Side-chain replacements in a nanobody designed against P-II

The target was nitrogen regulatory protein P-II from Alphaproteobacteria. Its site was a mostly helical surface, where hydrophobic side chains lay among acidic and basic ones.

Target sequence: MTAFELSLHRLRKIEIVVRAEDHHMVEDLLEASGIGGWTKIRDVAGMGHSGFHQGKTIFNDQTGLVMYVGVAESKVISDVARGLSRLFETRAGVTFLSDVEVIRSDYFATHETVAR

Starting nanobody sequence: EVQLVESGGGLVQPGGSLTLSCAASGFTESNVFMAWYRQAPGKKRELVAGILPQGSTLYMDSVKGRFTISRDNAKNSVYLQMNSLRAEDTAVYYCAAAGKSHFEWEYWGQGTLVTVSS

The two are predicted to dock like this:
Amino acid sequence: MTAFELSLHRLRKIEIVVRAEDHHMVEDLLEASGIGGWTKIRDVAGMGHSGFHQGKTIFNDQTGLVMYVGVAESKVISDVARGLSRLFETRAGVTFLSDVEVIRSDYFATHETVAR
Amino acid sequence: EVQLVESGGGLVQPGGSLTLSCAASGFTESNVFMAWYRQAPGKKRELVAGILPQGSTLYMDSVKGRFTISRDNAKNSVYLQMNSLRAEDTAVYYCAAAGKSHFEWEYWGQGTLVTVSS
């Protein structure tokens, strides 16, 4: 019976919640940081300083909230967080940072894993 | 060495227009995050408008629709077109640019005074 070993890699996660109308600023910042990718979640609801916000408007999504989830090395995430602090000087939003482990299947070590 | 030199400030009547310019020199990178800040007497310096590395713009709510930030990549210059000026826009306006860290304001200009008065 062959045992499988789960390969974990330690990274930083950033979660970003902004108004939908500000999506282009966040996406520009994420692109400029060199982060490899992110997940965008539309129609997020939340309660904040200015009251309850929900992605349910009669006519457009630009009045709701969107959330971004990105995972990268600490330096990249620090750059993103720094840029968000600049945006938040004029725009509403929150961001959360955490440490995560990501699952790296044998697929990413293809040459070494396949040869072994 | 990076330098930012602002120009274009002055006295203007309410409803008038001004264009501020920020000439940047000495950058080794193009398309850095650049912004205009302003400081009115007795107030904290506040972000007015910014232009992000991929060209997205941001504005404080009170100037949105009246002010336009733009960048001339060939000259590494940043501009602030200010229309429909109001008395509350009176301030010293500063140009800022990111440096090694893409999003820390490492460089600042000397400021240019904008006075909106009848």

Residues are numbered sequentially along each chain, not by an antibody scheme. The binder's CDR2 loop met the target's helical stretch from His24 to Ala32, while CDR1, CDR3 and several framework residues faced the stretch from Asp79 to Arg91. All structures and effects on binding described here were computed, not measured. Each candidate was made from, and compared with, the best design so far, called the template.

Candidate 1. Leu52→Val + Ser56→Asn was predicted to diminish binding. In the template's CDR2, Leu52 rested against target Asp28 and Leu29, and Ser56 hydrogen-bonded to Asp28 and the backbone of target His24. The variant could not be placed reliably, so the damage could not be traced to either replacement.

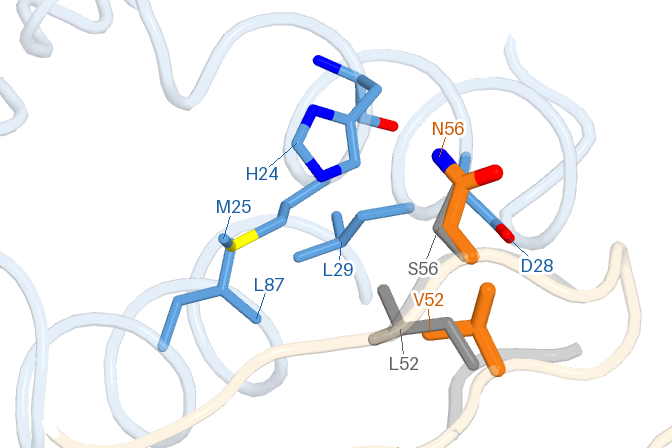
Leu52→Val + Ser56→Asn overlaid on the template's pose near target His24, Met25, Asp28 and Leu29, with old side chains gray, new ones orange and target residues blue. The close-ups each come from a single predicted structure, whose polar contacts are dashed; the text counts only contacts that most of the models share.

Candidate 2. Thr57→Tyr + Phe103→Glu was expected to hurt. Binder Thr57 only grazed target Met25, whereas Phe103 in CDR3 lay against target Leu29, Asp79, Arg82 and Gly83. No dependable pose emerged. A carboxylate plausibly suited this partly nonpolar spot beside an aspartate poorly, though neither replacement was tried alone.

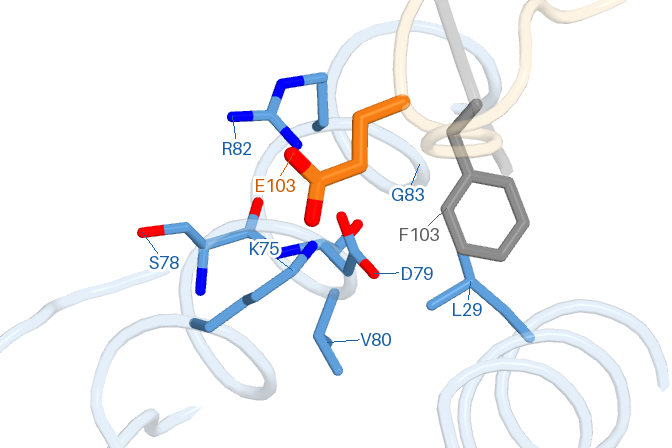
Phe103→Glu overlaid on the template's pose near target Leu29, Asp79, Arg82 and Gly83.

Candidate 3. With Leu52→Ile, computed binding went down. Leucine had touched target Asp28 and Leu29, but its isomer left the binder's placement uncertain. Isoleucine, like valine, branches next to the backbone, suggesting that shape mattered here as well as hydrophobicity.

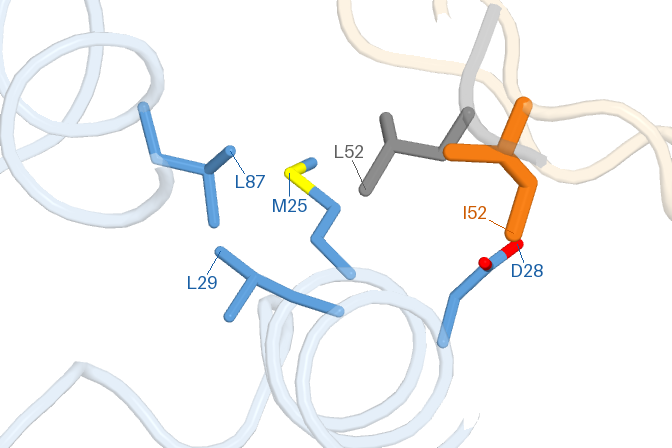
Leu52→Ile overlaid on the template's pose beside target Met25, Asp28, Leu29 and Leu87.

Candidate 4. Leu52→Tyr was computed to be unfavorable. The complex could not be modelled with confidence; a rigid ring with a polar tip may have been too bulky for leucine's place against the target helix.

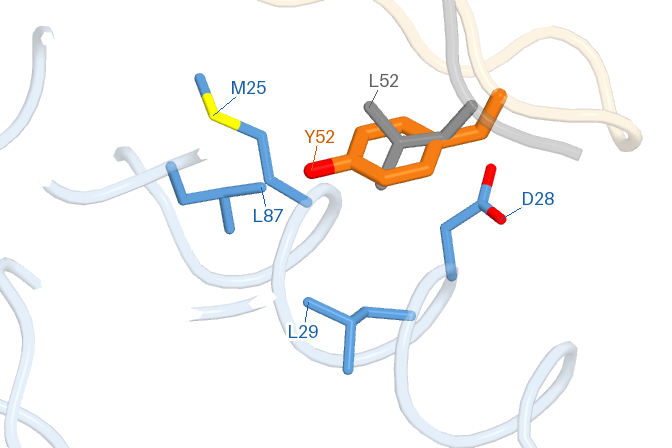
Leu52→Tyr overlaid on the template's pose beside target Met25, Asp28, Leu29 and Leu87.

Candidate 5. Phe33→Tyr was predicted to be deleterious. This CDR1 phenylalanine had leaned on target Arg86, a common pairing of an aromatic ring with arginine. Tyrosine added only a hydroxyl, yet gave no reliable pose, so contacts could not explain the loss.

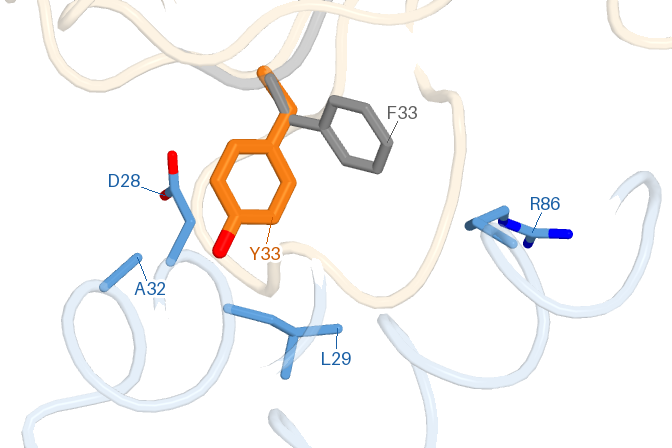
Phe33→Tyr overlaid on the template's pose near target Asp28, Leu29, Ala32 and Arg86.

Candidate 6. Glu29→Ile + Gln54→Arg was predicted to boost binding greatly, and both replacements entered the template. Binder position 29, in CDR1, made no steady target contact before or after. In CDR2, Arg54 kept glutamine's packing and backbone hydrogen bond with target Asp28 and also reached target Glu31, while binder Phe103 gained contact with target Ser33. A more positive binder probably suited this acidic stretch, but the credit could not be divided between the replacements.

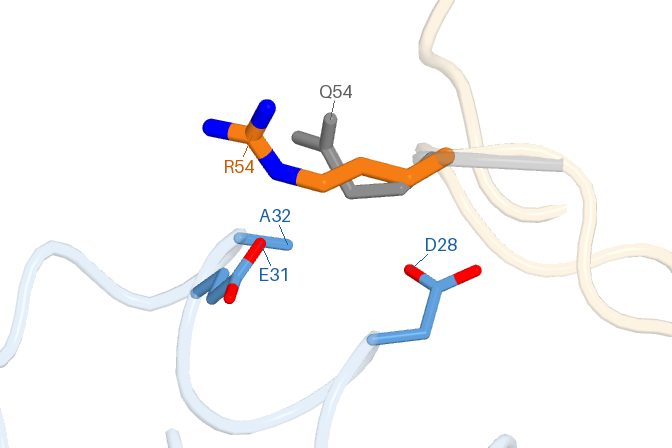
Gln54→Arg beside target Asp28, Glu31 and Ala32.

Candidate 7. Computed binding went down sharply with Arg54→Thr + His102→Leu. The pair removed both the long side chain lying along target Asp28 and Glu31 and the CDR3 histidine that hydrogen-bonded to target Asp79. With no trustworthy pose, either loss could have been responsible.

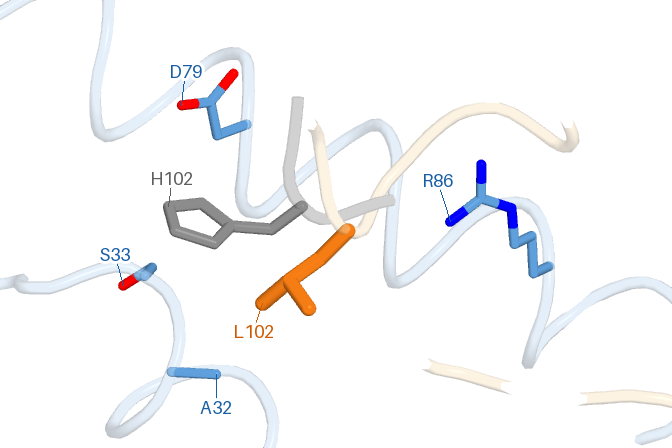
His102→Leu near target Ala32, Ser33, Asp79 and Arg86.

Candidate 8. Leu52→Phe was expected to hurt badly. In this template, Leu52 sat against target Met25 and Asp28, and the variant had no settled placement. Since phenylalanine lacks tyrosine's hydroxyl, the ring itself seemed the likely obstacle.

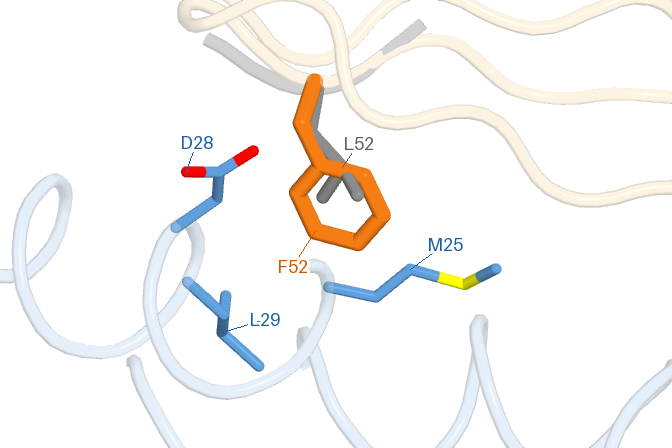
Leu52→Phe beside target Met25, Asp28 and Leu29.

Candidate 9. Phe33→Glu was computed to be highly unfavorable. Glutamate could in principle pair with target Arg86, but no convincing complex was obtained. The broad nonpolar face of the ring apparently offered more than an opposite charge did.

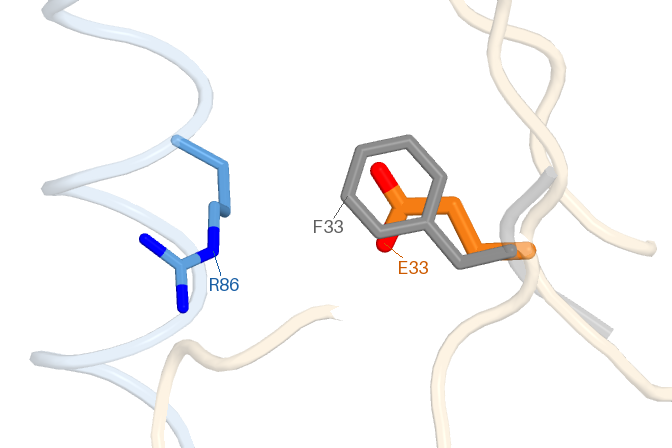
Phe33→Glu overlaid on the template's pose next to target Arg86.

Candidate 10. Leu58→Ala + Ser101→Asp was predicted to diminish binding. Leu58 in CDR2 had spanned target Met25, Leu87 and Thr90, of which alanine reached only Met25. Position 101 in CDR3 stayed at the fringe of the interface. Binder Tyr59 gained a backbone hydrogen bond to target Arg91, and binder Lys64 a salt bridge to target Glu21, but the lost packing may have outweighed them.

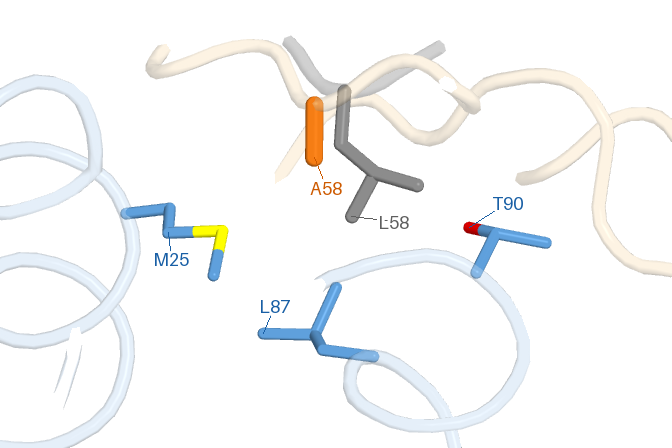
Leu58→Ala beside target Met25, Leu87 and Thr90.

Candidate 11. With His102→Asn, computed binding went up, and this candidate became the template. A hydrogen bond to target Asp79 gave way to a backbone hydrogen bond with target Arg82. The smaller polar residue may have let CDR3 settle more comfortably against the helix.

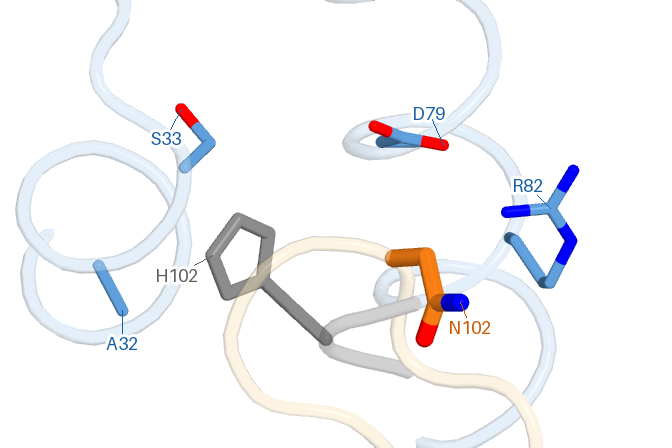
His102→Asn near target Ala32, Ser33, Asp79 and Arg82.

Candidate 12. Arg54→Asn + Asn102→Arg was predicted to be strongly deleterious. Binder Asn54 still touched target Asp28 but lost the backbone hydrogen bond and the contact with Glu31. Binder Arg102 bonded to the backbone of target Ala32 and Ser33 instead of to Arg82. Elsewhere, binder Phe103 gained contact with target Arg82, and binder Ser56 lost its packing against target Met25. Either replacement could have unsettled the fit.

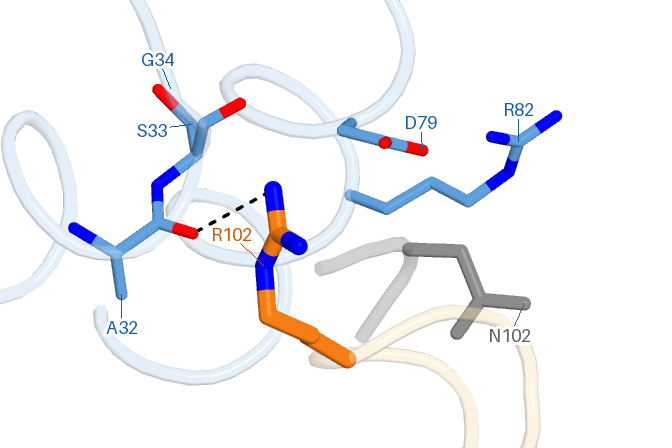
Asn102→Arg near target Ala32, Ser33, Asp79 and Arg82.

Candidate 13. Leu52→Phe, made on the updated template, was computed to be very unfavorable. Leucine here nestled among target Met25, Asp28, Leu29 and Leu87, and the ring again left the pose unresolved, consistent with a snug hollow.

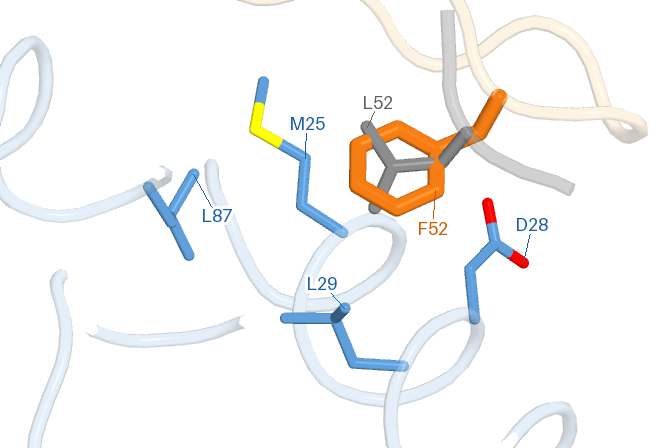
Leu52→Phe among target Met25, Asp28, Leu29 and Leu87.

Candidate 14. Arg54→Lys + Leu58→Tyr was expected to hurt. Lysine preserved arginine's contacts and added a salt bridge to target Glu31. Tyrosine kept target Met25 and Leu87 but traded Thr90 for Arg91. These contacts did not readily explain the decline, a reminder that an extra salt bridge guarantees nothing.

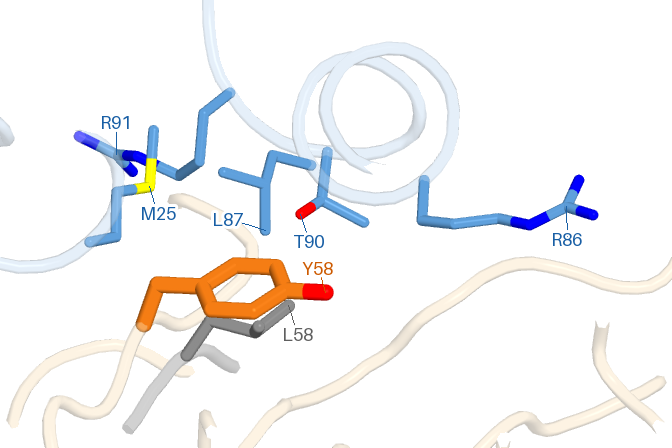
Leu58→Tyr beside target Met25, Leu87, Thr90 and Arg91.

Candidate 15. Leu58→Asn sent computed binding steeply down. Leucine had covered target Met25, Leu87 and Thr90, and without it the binder could not be positioned reliably. A small polar amide was probably a poor match for that largely hydrophobic patch.

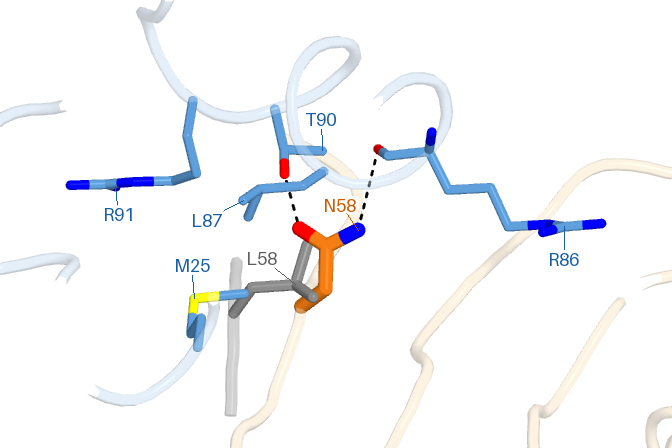
Leu58→Asn beside target Met25, Leu87, Thr90 and Arg91.

Candidate 16. Arg54→Leu was predicted to diminish binding greatly. Leucine retained the backbone hydrogen bond to target Asp28 and the packing against Asp28 and Glu31, and binder Phe103 even gained contact with target Arg82. The likeliest explanation lay beyond direct contacts, in the loss of a positive charge beside two carboxylates.

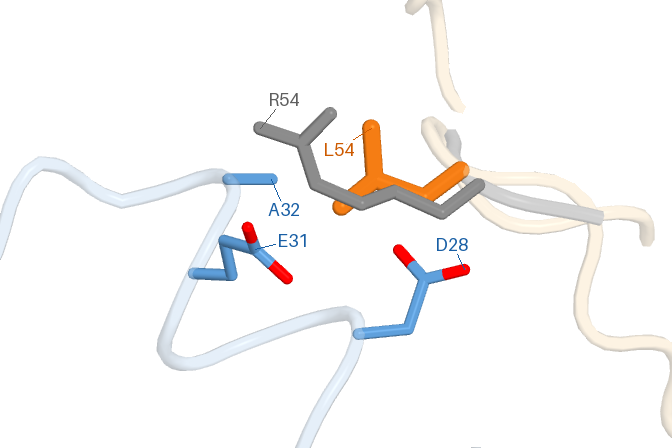
Arg54→Leu beside target Asp28, Glu31 and Ala32.

Candidate 17. Ser101→Gly was predicted to be neutral, and the template kept serine. Both residues merely brushed target Ala32, Ser33 and Asp79, so this side chain appeared to contribute little.

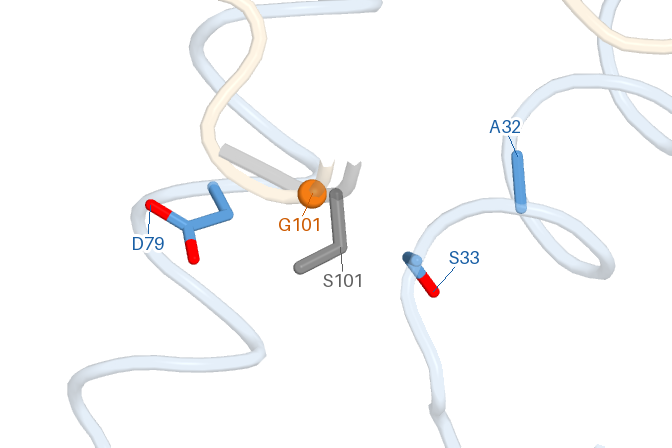
Ser101→Gly near target Ala32, Ser33 and Asp79.

Candidate 18. Tyr59→Leu was computed to be unfavorable. The CDR2 tyrosine had only skimmed target Thr90 and Arg91, and leucine gained a backbone hydrogen bond to Arg91. The contacts did not account for the result; perhaps the ring supported the binder's own structure.

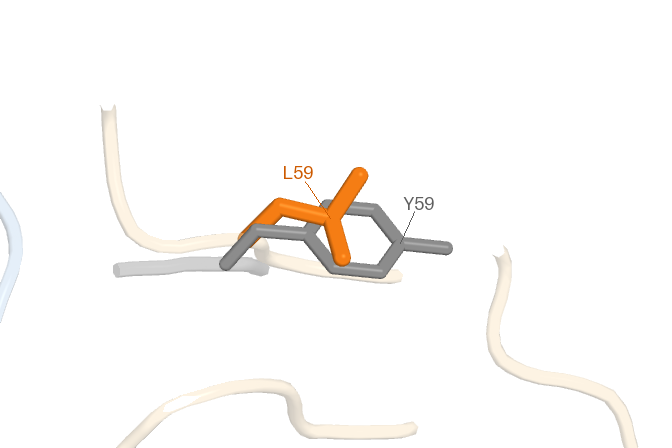
Tyr59→Leu, with no target residue close enough to be drawn.

Candidate 19. With Phe33→Trp + Leu58→Asn, computed binding went down. Tryptophan kept phenylalanine's contacts with target Leu29 and Arg86 and added Gly83. Asparagine touched target Met25, Leu87 and Arg91 and hydrogen-bonded to Thr90, while binder Leu52 lost contact with target Leu29. The decline was smaller than for Leu58→Asn alone, suggesting that tryptophan partly compensated, though it was never tried by itself.

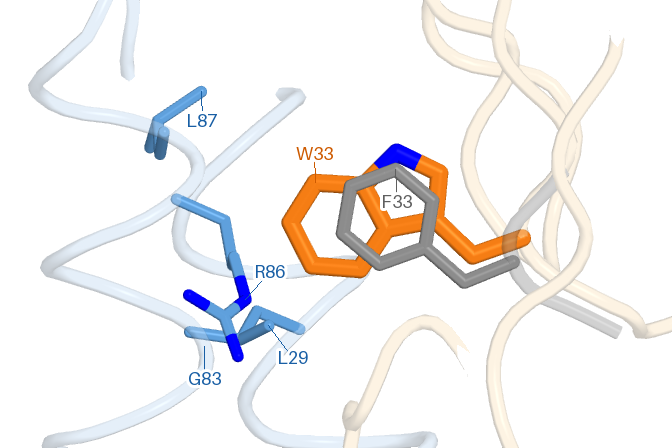
Phe33→Trp beside target Leu29, Gly83, Arg86 and Leu87.

The best design overall was candidate 11, carrying Glu29→Ile + Gln54→Arg + His102→Asn. Its predicted binding was far better than that of the starting nanobody, and its interface was modelled with moderate confidence.

Final nanobody sequence: EVQLVESGGGLVQPGGSLTLSCAASGFTISNVFMAWYRQAPGKKRELVAGILPRGSTLYMDSVKGRFTISRDNAKNSVYLQMNSLRAEDTAVYYCAAAGKSNFEWEYWGQGTLVTVSS

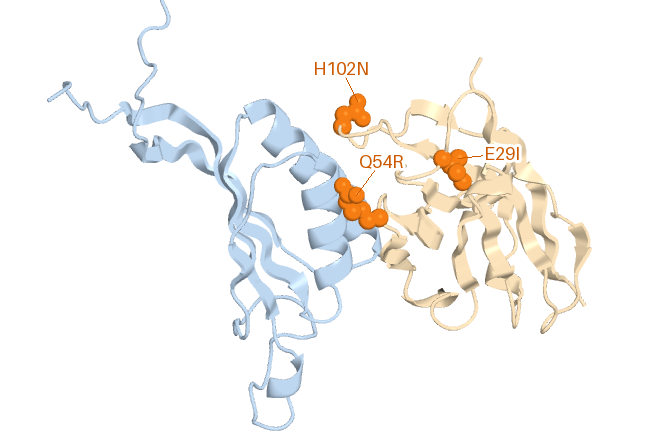
The whole final complex, with the target pale blue, the binder pale orange and the side chains that differ from the start as orange spheres.

In CDR2, the predictions favored leucines at positions 52 and 58 over the hydrophobic patch around target Met25 and Leu87, and arginine at 54 beside target Asp28 and Glu31. Binder Gly55 and Ser56 supplied further hydrogen bonds to Asp28. In CDR3 they favored asparagine at 102, while 101 accepted serine or glycine. The binder's aromatic Phe33, Phe103 and Trp105 gathered around target Arg86, and its acidic Glu104 paired with target Arg82 and Arg86. From the framework, Tyr37, Leu47 and Asp61 met target Glu89, Thr90 and Arg91, although these three binder positions, like 55, 104 and 105, were never varied.

The predictions disfavored β-branched or aromatic residues at binder position 52, uncharged residues at 54, asparagine at 58, leucine at 59, and tyrosine or glutamate at 33. Asparagine at 56, alanine or tyrosine at 58 and glutamate at 103 were also suspect, but appeared only in paired replacements. Overall, the models preferred closely fitted hydrophobic side chains on the target's nonpolar patch, with complementary charges around them.